User: The target is an acyl-CoA thioester hydrolase from Alphaproteobacteria.
Target sequence: MARSEFAFHHRFRVRWSETDAQGVVFNARYLDYADVAVTEYWREAKFRDYADGAPLEFHVKKATVTWFAPIKPDELIEVMARTVATGRTSMTQIVEIHGITEDGSDDLRATVDLVSVHVDLDTHRPIPLPHWVKDVFLNFDQQAATPAAVMADA
Starting minibinder, 83 residues: SKMTEEEVIELLKEKYPGASVMLELDEEALQELAKLVREAADEDLEALFSRFLESDIPPGASGTLVIEYFEGDEYKMVVFFPN

Co-folded model of the target and the binder:
Amino acid sequence: MARSEFAFHHRFRVRWSETDAQGVVFNARYLDYADVAVTEYWREAKFRDYADGAPLEFHVKKATVTWFAPIKPDELIEVMARTVATGRTSMTQIVEIHGITEDGSDDLRATVDLVSVHVDLDTHRPIPLPHWVKDVFLNFDQQAATPAAVMADA
Amino acid sequence: SKMTEEEVIELLKEKYPGASVMLELDEEALQELAKLVREAADEDLEALFSRFLESDIPPGASGTLVIEYFEGDEYKMVVFFPN
């Protein structure tokens, strides 16, 4: 996906401790990068403000990492996230992980597809995803397509 | 009959020779996976593990199931969290 399709962008430096003996990022480490991305994405979407103290809990049920090119130590990478599907109890959020290019073109290294389920605090069984949760992420994601002057009214 | 983790991995490798599988499952989740793998016929791995996610694993069971494989030219890792 093109960078312009994401409202959420976050950059960080890959540490040497995150690489394997071959000098590339461990496969499982990509889940950590996705967790960072989703954590900051939810923060920027102001999920906790809309929750207003409600103790909602989500469990990731499935994560799919697809590799396109390796990431090396000391690289600056850009993680981007958006919500691509919502269901009765679940939502799917994708993370694209890019290198940084001088001209701003895409440099896709990996994607992470996360399926998260809203769960009951005691039983951990799936329960309906509140409509406001769906709206929080979808409204945030619209900023990628909206000029800055229009977004000032939101 | 109960299977060990190593026996479940070997059965998965036999049925899905192109996949690399790692398990970190508690006993109840492991035995449920073992049952599903034995019963599998022409299911691909992703279908099998979707059934595993939908299986009746007791609340509080935990662990991870990791599969690495190629789908065409794309290298993939799928991680399932069974509760």
Every structure and binding effect discussed here comes from a computer model's scoring of the interface; nothing has been measured. The first variant carries K76->W + M77->F + V79->W, all on the binder's strand 3. How does it fare?

Advisor: This variant is predicted to impair binding severely, so the starting design remains the running best. There, K76 lies against the target's T66, M77 sits among L31, V65 and W67, and the backbones of M77 and V79 hydrogen-bond to V65 and A63. With the substitutions, the model finds no arrangement it trusts, so the new contacts can't be read. Three larger aromatic side chains may be too bulky for this strand, though the variant can't say which one matters most.

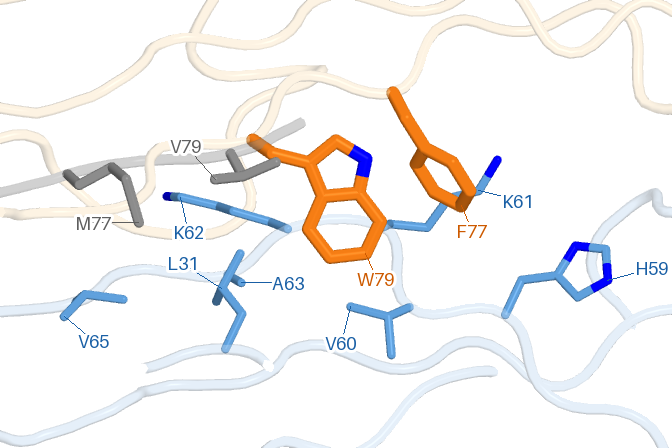
M77->F + V79->W laid onto the earlier design's pose, near the target's L31, K62, A63 and V65; old side chains are gray, new ones orange and target residues blue. Throughout, dashed lines are the polar contacts of just the one model drawn; only those that persist from model to model count as bonds in the text.

User: Next is S50->D + F81->T. S50 is on helix 3 and F81 near the end of strand 3. What happens?

Advisor: Binding is predicted to improve, and both substitutions are carried forward. S50 has no lasting contact with the target, whereas D50 forms a salt bridge with the target's K62. F81 packs against V60 and K61; T81 gives up that packing but keeps the backbone hydrogen bond to K61. A likely reason for the gain is the new acid facing a lysine, but the two substitutions arrive together and their shares can't be separated.

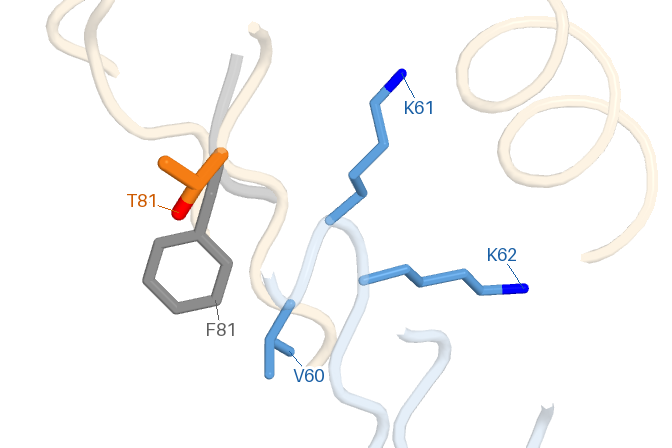
F81->T beside the target's V60, K61 and K62.

User: With D50 and T81 in place, what does Y75->W + K76->M do on strand 3?

Advisor: It is predicted to impair binding by a wide margin, and the running best stands. Yet the listed contacts hardly move: W75 keeps both the backbone hydrogen bond to the target's W67 and the packing on it, and M76 still rests on T66. What M76 lacks is lysine's positive charge, and W75 is bulkier than tyrosine. Either could matter, but the contacts themselves don't explain so large a loss.

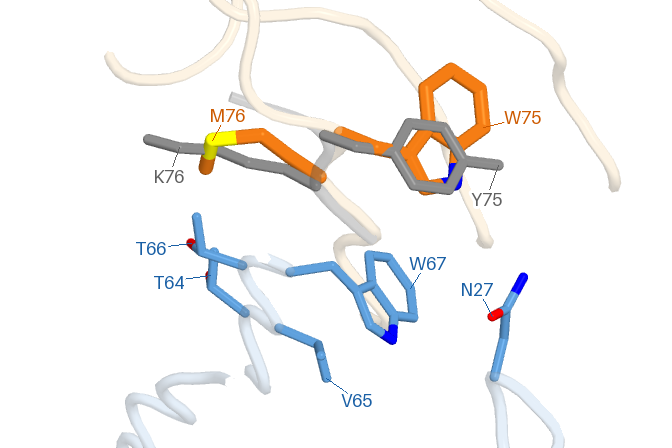
Y75->W + K76->M near the target's T64, T66 and W67.

User: Now E74->I + Y75->P, neighbors on the same strand. Proline in a strand sounds risky. Is it?

Advisor: Not by this prediction: the variant is expected to improve binding and becomes the running best. E74 packs on the target's T66 and F68; I74 keeps only F68. P75 retains the packing on W67 and the backbone hydrogen bond to it that Y75 had. An oily isoleucine plausibly suits F68 better than a charged glutamate does, but the benefit belongs to the pair, since neither substitution is tried alone.

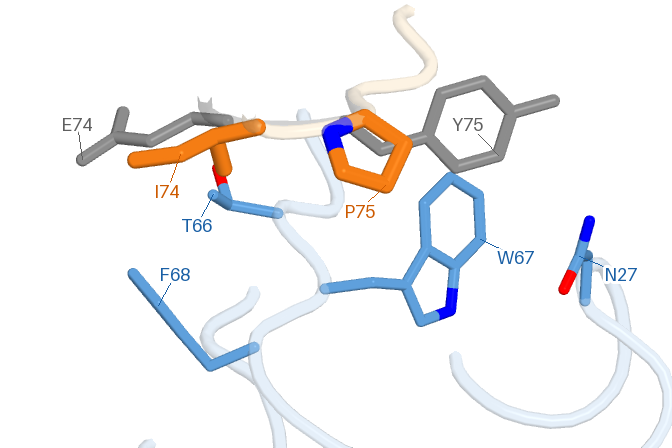
E74->I + Y75->P near the target's T66, W67 and F68.

User: From that design, consider K76->R + V79->I. Both are conservative. What is the effect?

Advisor: The variant is predicted to impair binding, so K76 and V79 stay. On paper it gains contacts: R76 adds a hydrogen bond to the target's T66 while still packing there, and I79 reaches L31 while its backbone keeps the hydrogen bond to A63. The contacts therefore don't explain the loss. One possibility is that isoleucine's extra size is unwelcome at position 79, but arginine changes at the same time.

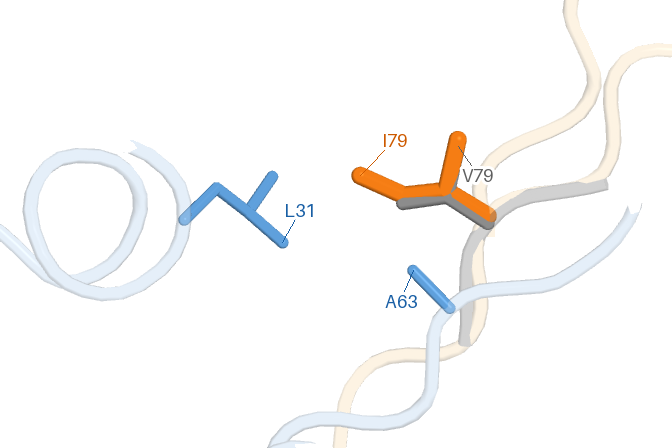
V79->I beside the target's L31 and A63.

User: What about P59->E + P75->Y? The first is in a loop; the second restores the starting tyrosine.

Advisor: Binding is predicted to be impaired, and the running best is unchanged. P59 packs on the target's R125, and E59 replaces that with a salt bridge, a sensible pairing of opposite charges. Y75 makes the same kinds of contact with W67 as P75 does. The result is compatible with proline being preferred at 75, but E59 could also carry a cost that the contact list doesn't show.

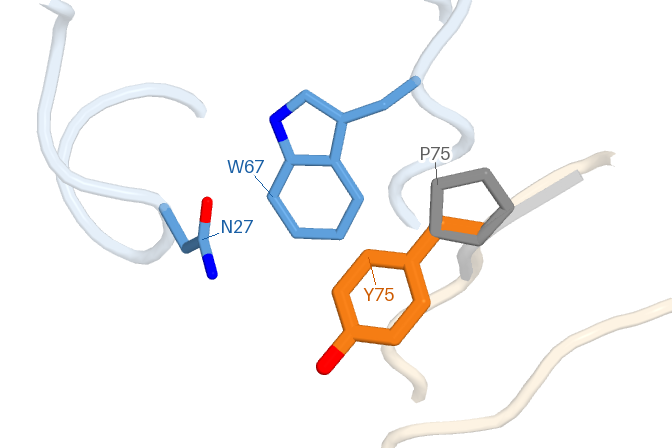
P75->Y near the target's N27 and W67.

User: Try F49->K + M77->L + V79->R, one substitution on helix 3 and two on strand 3.

Advisor: This variant is predicted to impair binding drastically, and it is set aside. Beforehand, F49 only grazes the target's K62, M77 fills the space around L31, V65 and W67, and V79 holds A63 through its backbone. Afterward the modelled complex is too uncertain to yield contacts. A plausible factor is charge: K49 would put a second positive group near K62, and R79 would bring a large charged side chain close to A63. Leucine's own effect stays hidden.

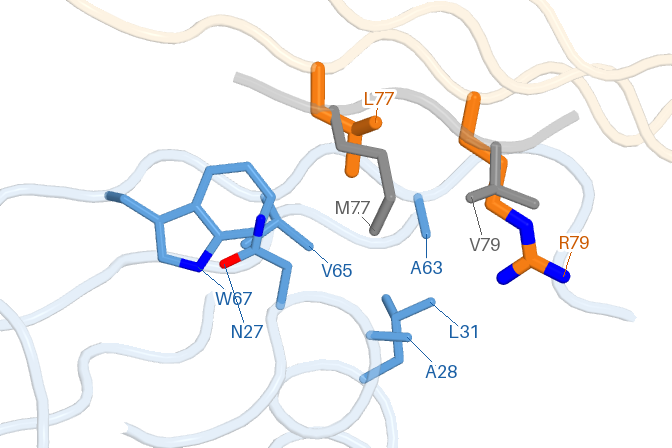
M77->L + V79->R laid onto the earlier design's pose, near the target's L31, A63, V65 and W67.

User: And D50->E + S55->A + K76->F, spread over helix 3, a loop and strand 3?

Advisor: A large loss of binding is predicted, so none of the three is kept. In this running best D50 is only loosely in touch with the target's K62, S55 has no lasting contact, and K76 packs on T66. The model offers no dependable pose for the variant. Since D50->E preserves the charge and S55 sits off the interface, the aromatic at 76 is a reasonable suspect, but no more than that.

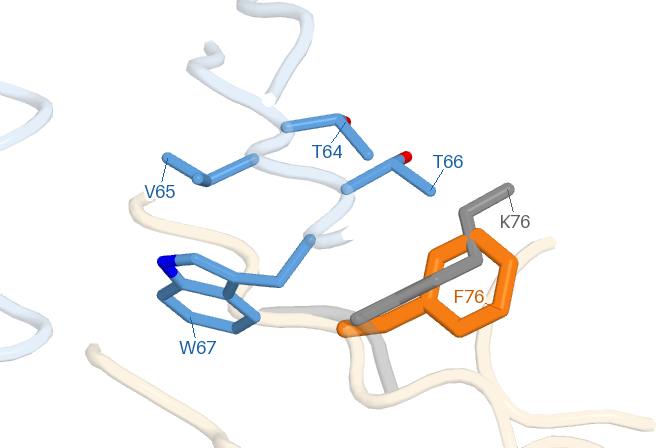
K76->F near the target's T64, T66 and W67.

User: The next variant has L36->F + F70->Y + P82->I, at helix 2, strand 2 and the end of strand 3. Do these reach the target?

Advisor: None does, before or after, yet binding is predicted to improve, and all three become part of the running best. The changes at the interface appear elsewhere: E46 now packs on the target's K62 and E54 forms a salt bridge with K61, while L53 loses K62 and V115 and P59 loses R125. An indirect effect through the binder's own packing is possible, but the contacts can't establish it or single out one substitution.

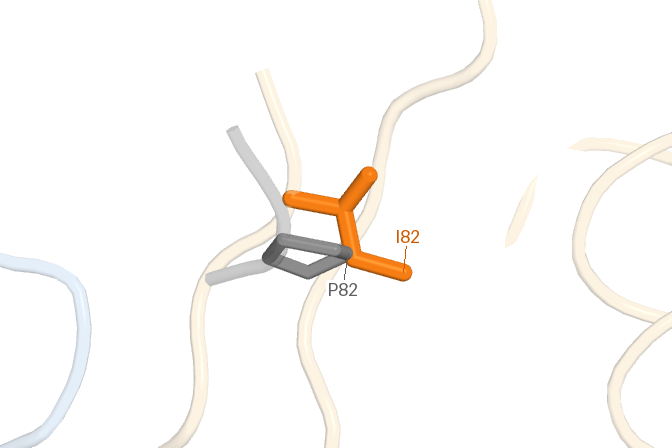
P82->I, with no target residue close enough to be drawn.

User: Starting from there, what does K76->S + V78->F do?

Advisor: It is predicted to impair binding greatly, and the running best holds. K76 packs on the target's T66, and V78 lies against K62 and T64. For the variant, the model can't place the two proteins together convincingly. Serine is too short to replace lysine's long side chain, and phenylalanine is much larger than valine, so either substitution may contribute; the pairing prevents a finer verdict.

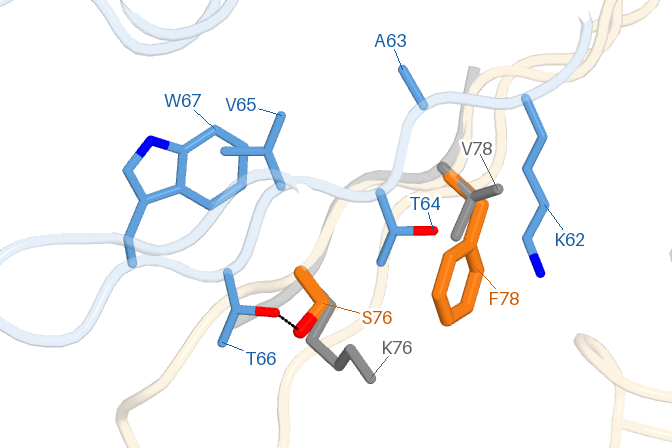
K76->S + V78->F near the target's K62, T64 and T66.

User: E43->I + F80->Y is next, a loop residue and a strand 3 aromatic.

Advisor: Predicted binding is essentially unchanged, so the running best is retained. Position 43 has no steady contact with the target in either form. Y80 packs on the target's K62 just as F80 does, which fits the small difference between these two aromatics. The salt bridge from the binder's E54 to K61 disappears, with no appreciable predicted cost.

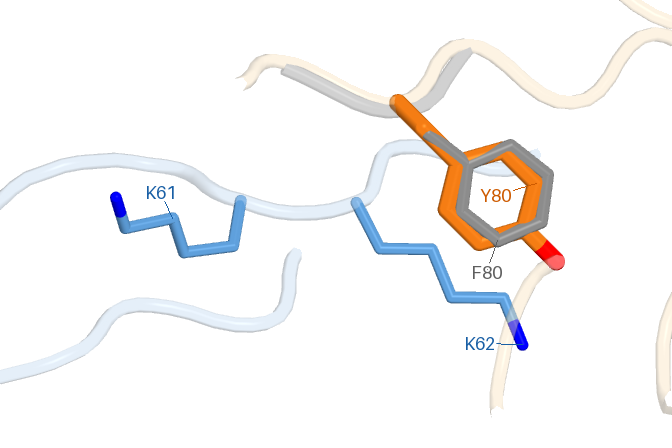
F80->Y beside the target's K61 and K62.

User: What if that aromatic is removed, with L53->N + F80->L?

Advisor: The variant is predicted to impair binding and isn't adopted. N53 actually gains: its side chain hydrogen-bonds to the backbone of the target's K61 and packs on that residue, where L53 makes only slight contact. L80 still packs on K62, and E54 again loses its salt bridge with K61. The loss of an aromatic ring over K62 may be what hurts, though the asparagine could share the blame.

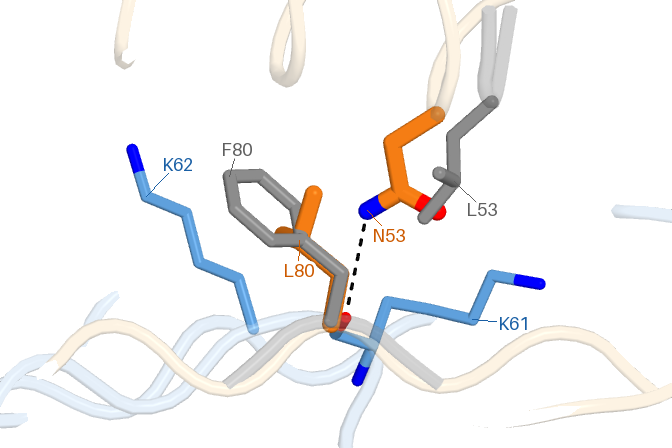
L53->N + F80->L beside the target's K61 and K62.

User: Now the acids of helix 3: D50->R + E54->D?

Advisor: Binding is predicted to be impaired, and both original acids remain. D50 and E54 form salt bridges with the target's K62 and K61. R50 instead places a positive charge close to K62, and D54, one carbon shorter than glutamate, makes no steady contact. Repulsion between like charges is the likeliest reason, especially as the E54 salt bridge is also absent from variants that hold steady.

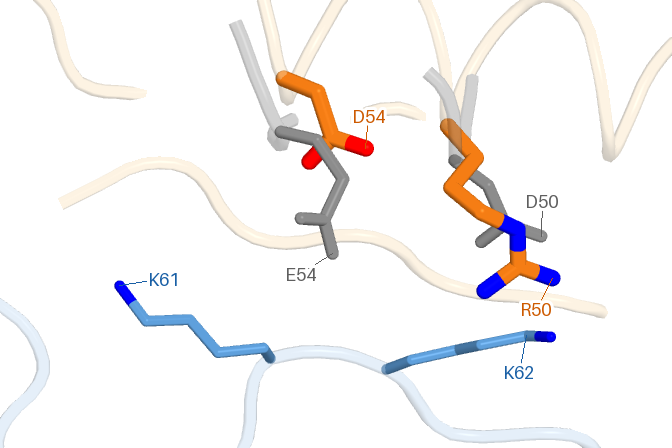
D50->R + E54->D near the target's K61 and K62.

User: Would an acid at the end of strand 3 help? The variant is L53->M + T81->D.

Advisor: It is predicted to leave binding about where it was, so the running best doesn't change. M53 touches the target's K61 as lightly as L53 does. D81 keeps the backbone hydrogen bond to K61, but no salt bridge appears, and the one from E54 to K61 is lost. The shared backbone contact may be why position 81 tolerates this swap.

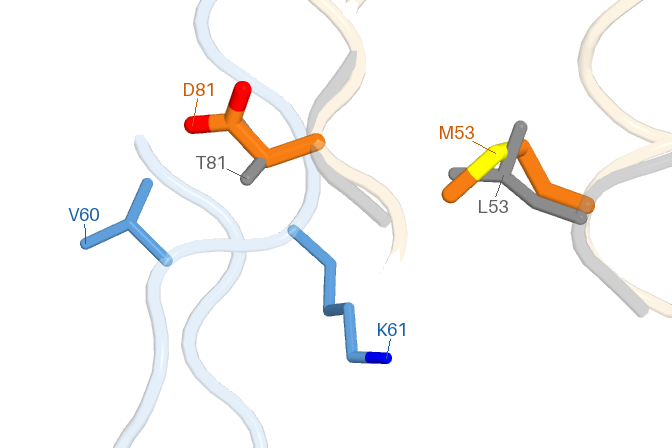
L53->M + T81->D near the target's V60 and K61.

User: How about L53->P + D56->P + V79->K, with prolines in helix 3 and the loop after it?

Advisor: Binding is predicted to suffer heavily, and the variant is dropped. P53 packs on the target's V115, position 56 makes no contact in either form, and K79 keeps the backbone hydrogen bond to A63. E54 loses its salt bridge with K61. Proline generally disrupts helices, so L53->P is one candidate cause; the long, charged K79 is another. The surviving contacts don't decide between them.

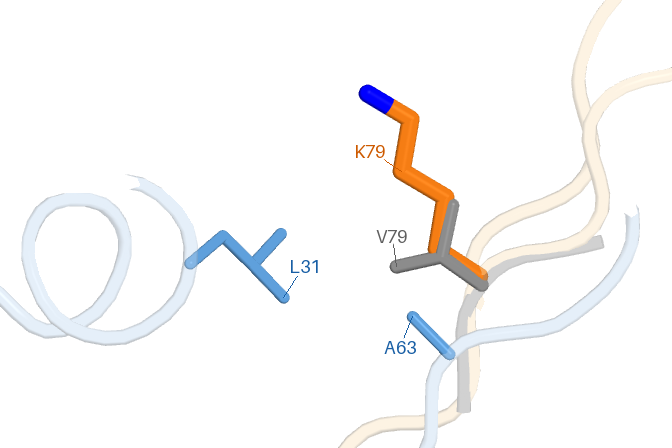
V79->K beside the target's L31 and A63.

User: P75->V + F80->Y: can valine stand in for that proline?

Advisor: Predicted binding comes out level, and the running best keeps P75. V75 holds the backbone hydrogen bond to the target's W67 but no longer packs on it; I74 moves from F68 to W67, and K76 adds contact with T64. Y80 packs on K62 and now hydrogen-bonds to it. E46 loses its packing on K62, and E54 its salt bridge with K61. These gains and losses may offset one another.

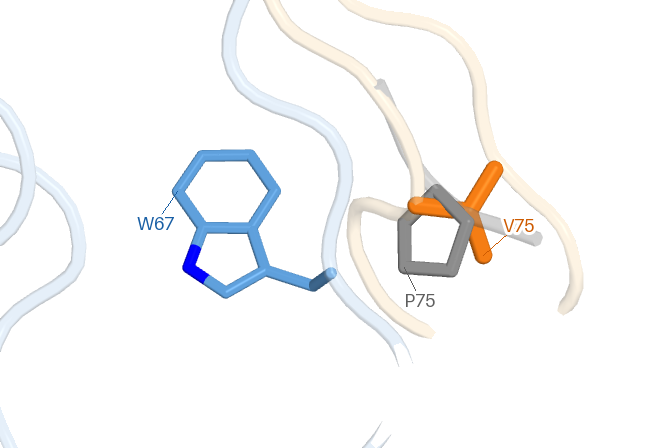
P75->V beside the target's W67.

User: Then E46->T + F80->Y, which takes the acid off position 46 on helix 3?

Advisor: There is no meaningful predicted change in binding, so E46 stays by default. E46 both packs on the target's K62 and forms a salt bridge with it; T46, being uncharged, has no steady contact. Y80 still packs on K62, and the E54 salt bridge with K61 is gone. D50 also faces K62 in the running best, which may make the acid at 46 partly redundant.

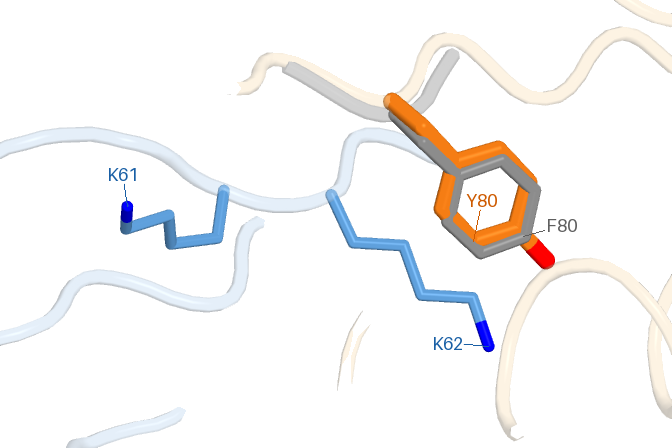
F80->Y beside the target's K61 and K62.

User: And L53->E + P75->V + K76->Q?

Advisor: The prediction is a steep loss of binding, and the running best survives. Before the change, L53 lightly touches the target's K61, P75 holds W67, and K76 packs on T66. Afterward, no reliable complex emerges from the model. Valine at 75 is tolerated in another pairing, so suspicion shifts toward E53 or Q76, which lacks lysine's charge. Which of them is responsible remains open.

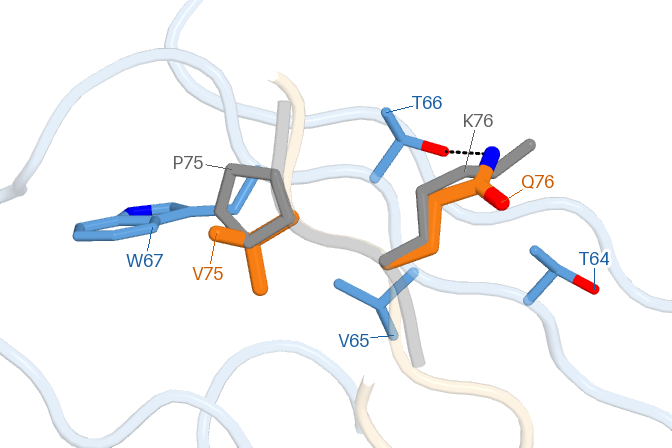
P75->V + K76->Q near the target's T64, T66 and W67.

User: What does E46->D + V79->A do?

Advisor: Binding is predicted to stay about the same, so the running best is kept. D46 preserves the salt bridge with the target's K62 and adds a hydrogen bond and packing at T64. A79 keeps the backbone hydrogen bond to A63. F49 gains packing on K62 and L53 on V115, while E54 loses K61. Alanine is smaller than valine, so position 79 seems to accept a reduction in size.

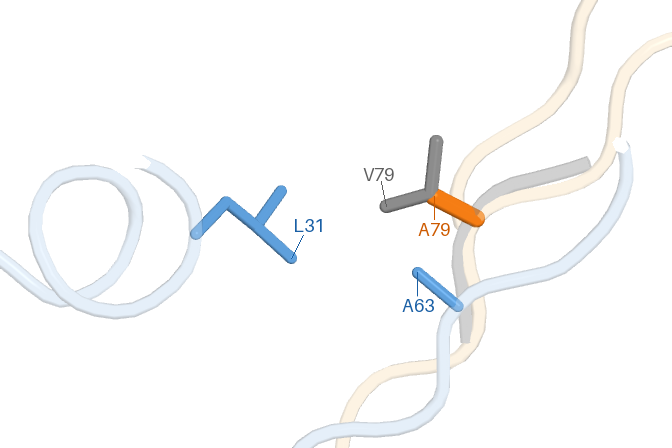
V79->A beside the target's L31 and A63.

User: Which design is best overall?

Advisor: It is the one combining S50->D, F81->T, E74->I, Y75->P, L36->F, F70->Y and P82->I, and its predicted binding is far better than the starting design's.
Best design: SKMTEEEVIELLKEKYPGASVMLELDEEALQELAKFVREAADEDLEALFDRFLESDIPPGASGTLVIEYYEGDIPKMVVFTIN

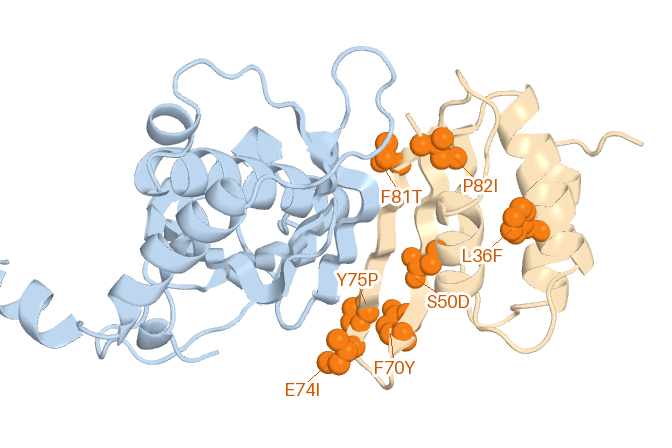
The whole final complex, with the target pale blue, the binder pale orange and the side chains that differ from the start shown as orange spheres.

User: What, then, does this target want from a binder?

Advisor: The predictions favor a strand that pairs with the target's strand from K61 to W67, backed by acids on a helix. Backbone hydrogen bonds from binder positions 75, 77, 79 and 81 line up with W67, V65, A63 and K61, but keeping them isn't enough, since several weaker variants do so.

Along that strand, position 74 favors an oily side chain near F68, and 75 favors proline, with valine a possible substitute and tryptophan a poor prospect. Lysine is the safest choice at 76: every replacement tried there falls in a losing variant, though never alone. M77 and V78 are best left as they are, on similarly shared evidence. Position 79 wants something small, valine or alanine; larger or charged side chains all accompany losses. An aromatic suits 80, where phenylalanine and tyrosine look interchangeable, and 81 tolerates threonine or aspartate.

On helix 3, an acid at 50 suits K62, and a positive charge there is best avoided. The acids at 46 and 54 look helpful but dispensable, because predicted binding holds without either contact. Position 53 accepts leucine or methionine, while proline and glutamate there appear only in heavy losses. Finally, residues away from the interface deserve attention too: three such substitutions together bring a predicted gain that the contacts don't explain.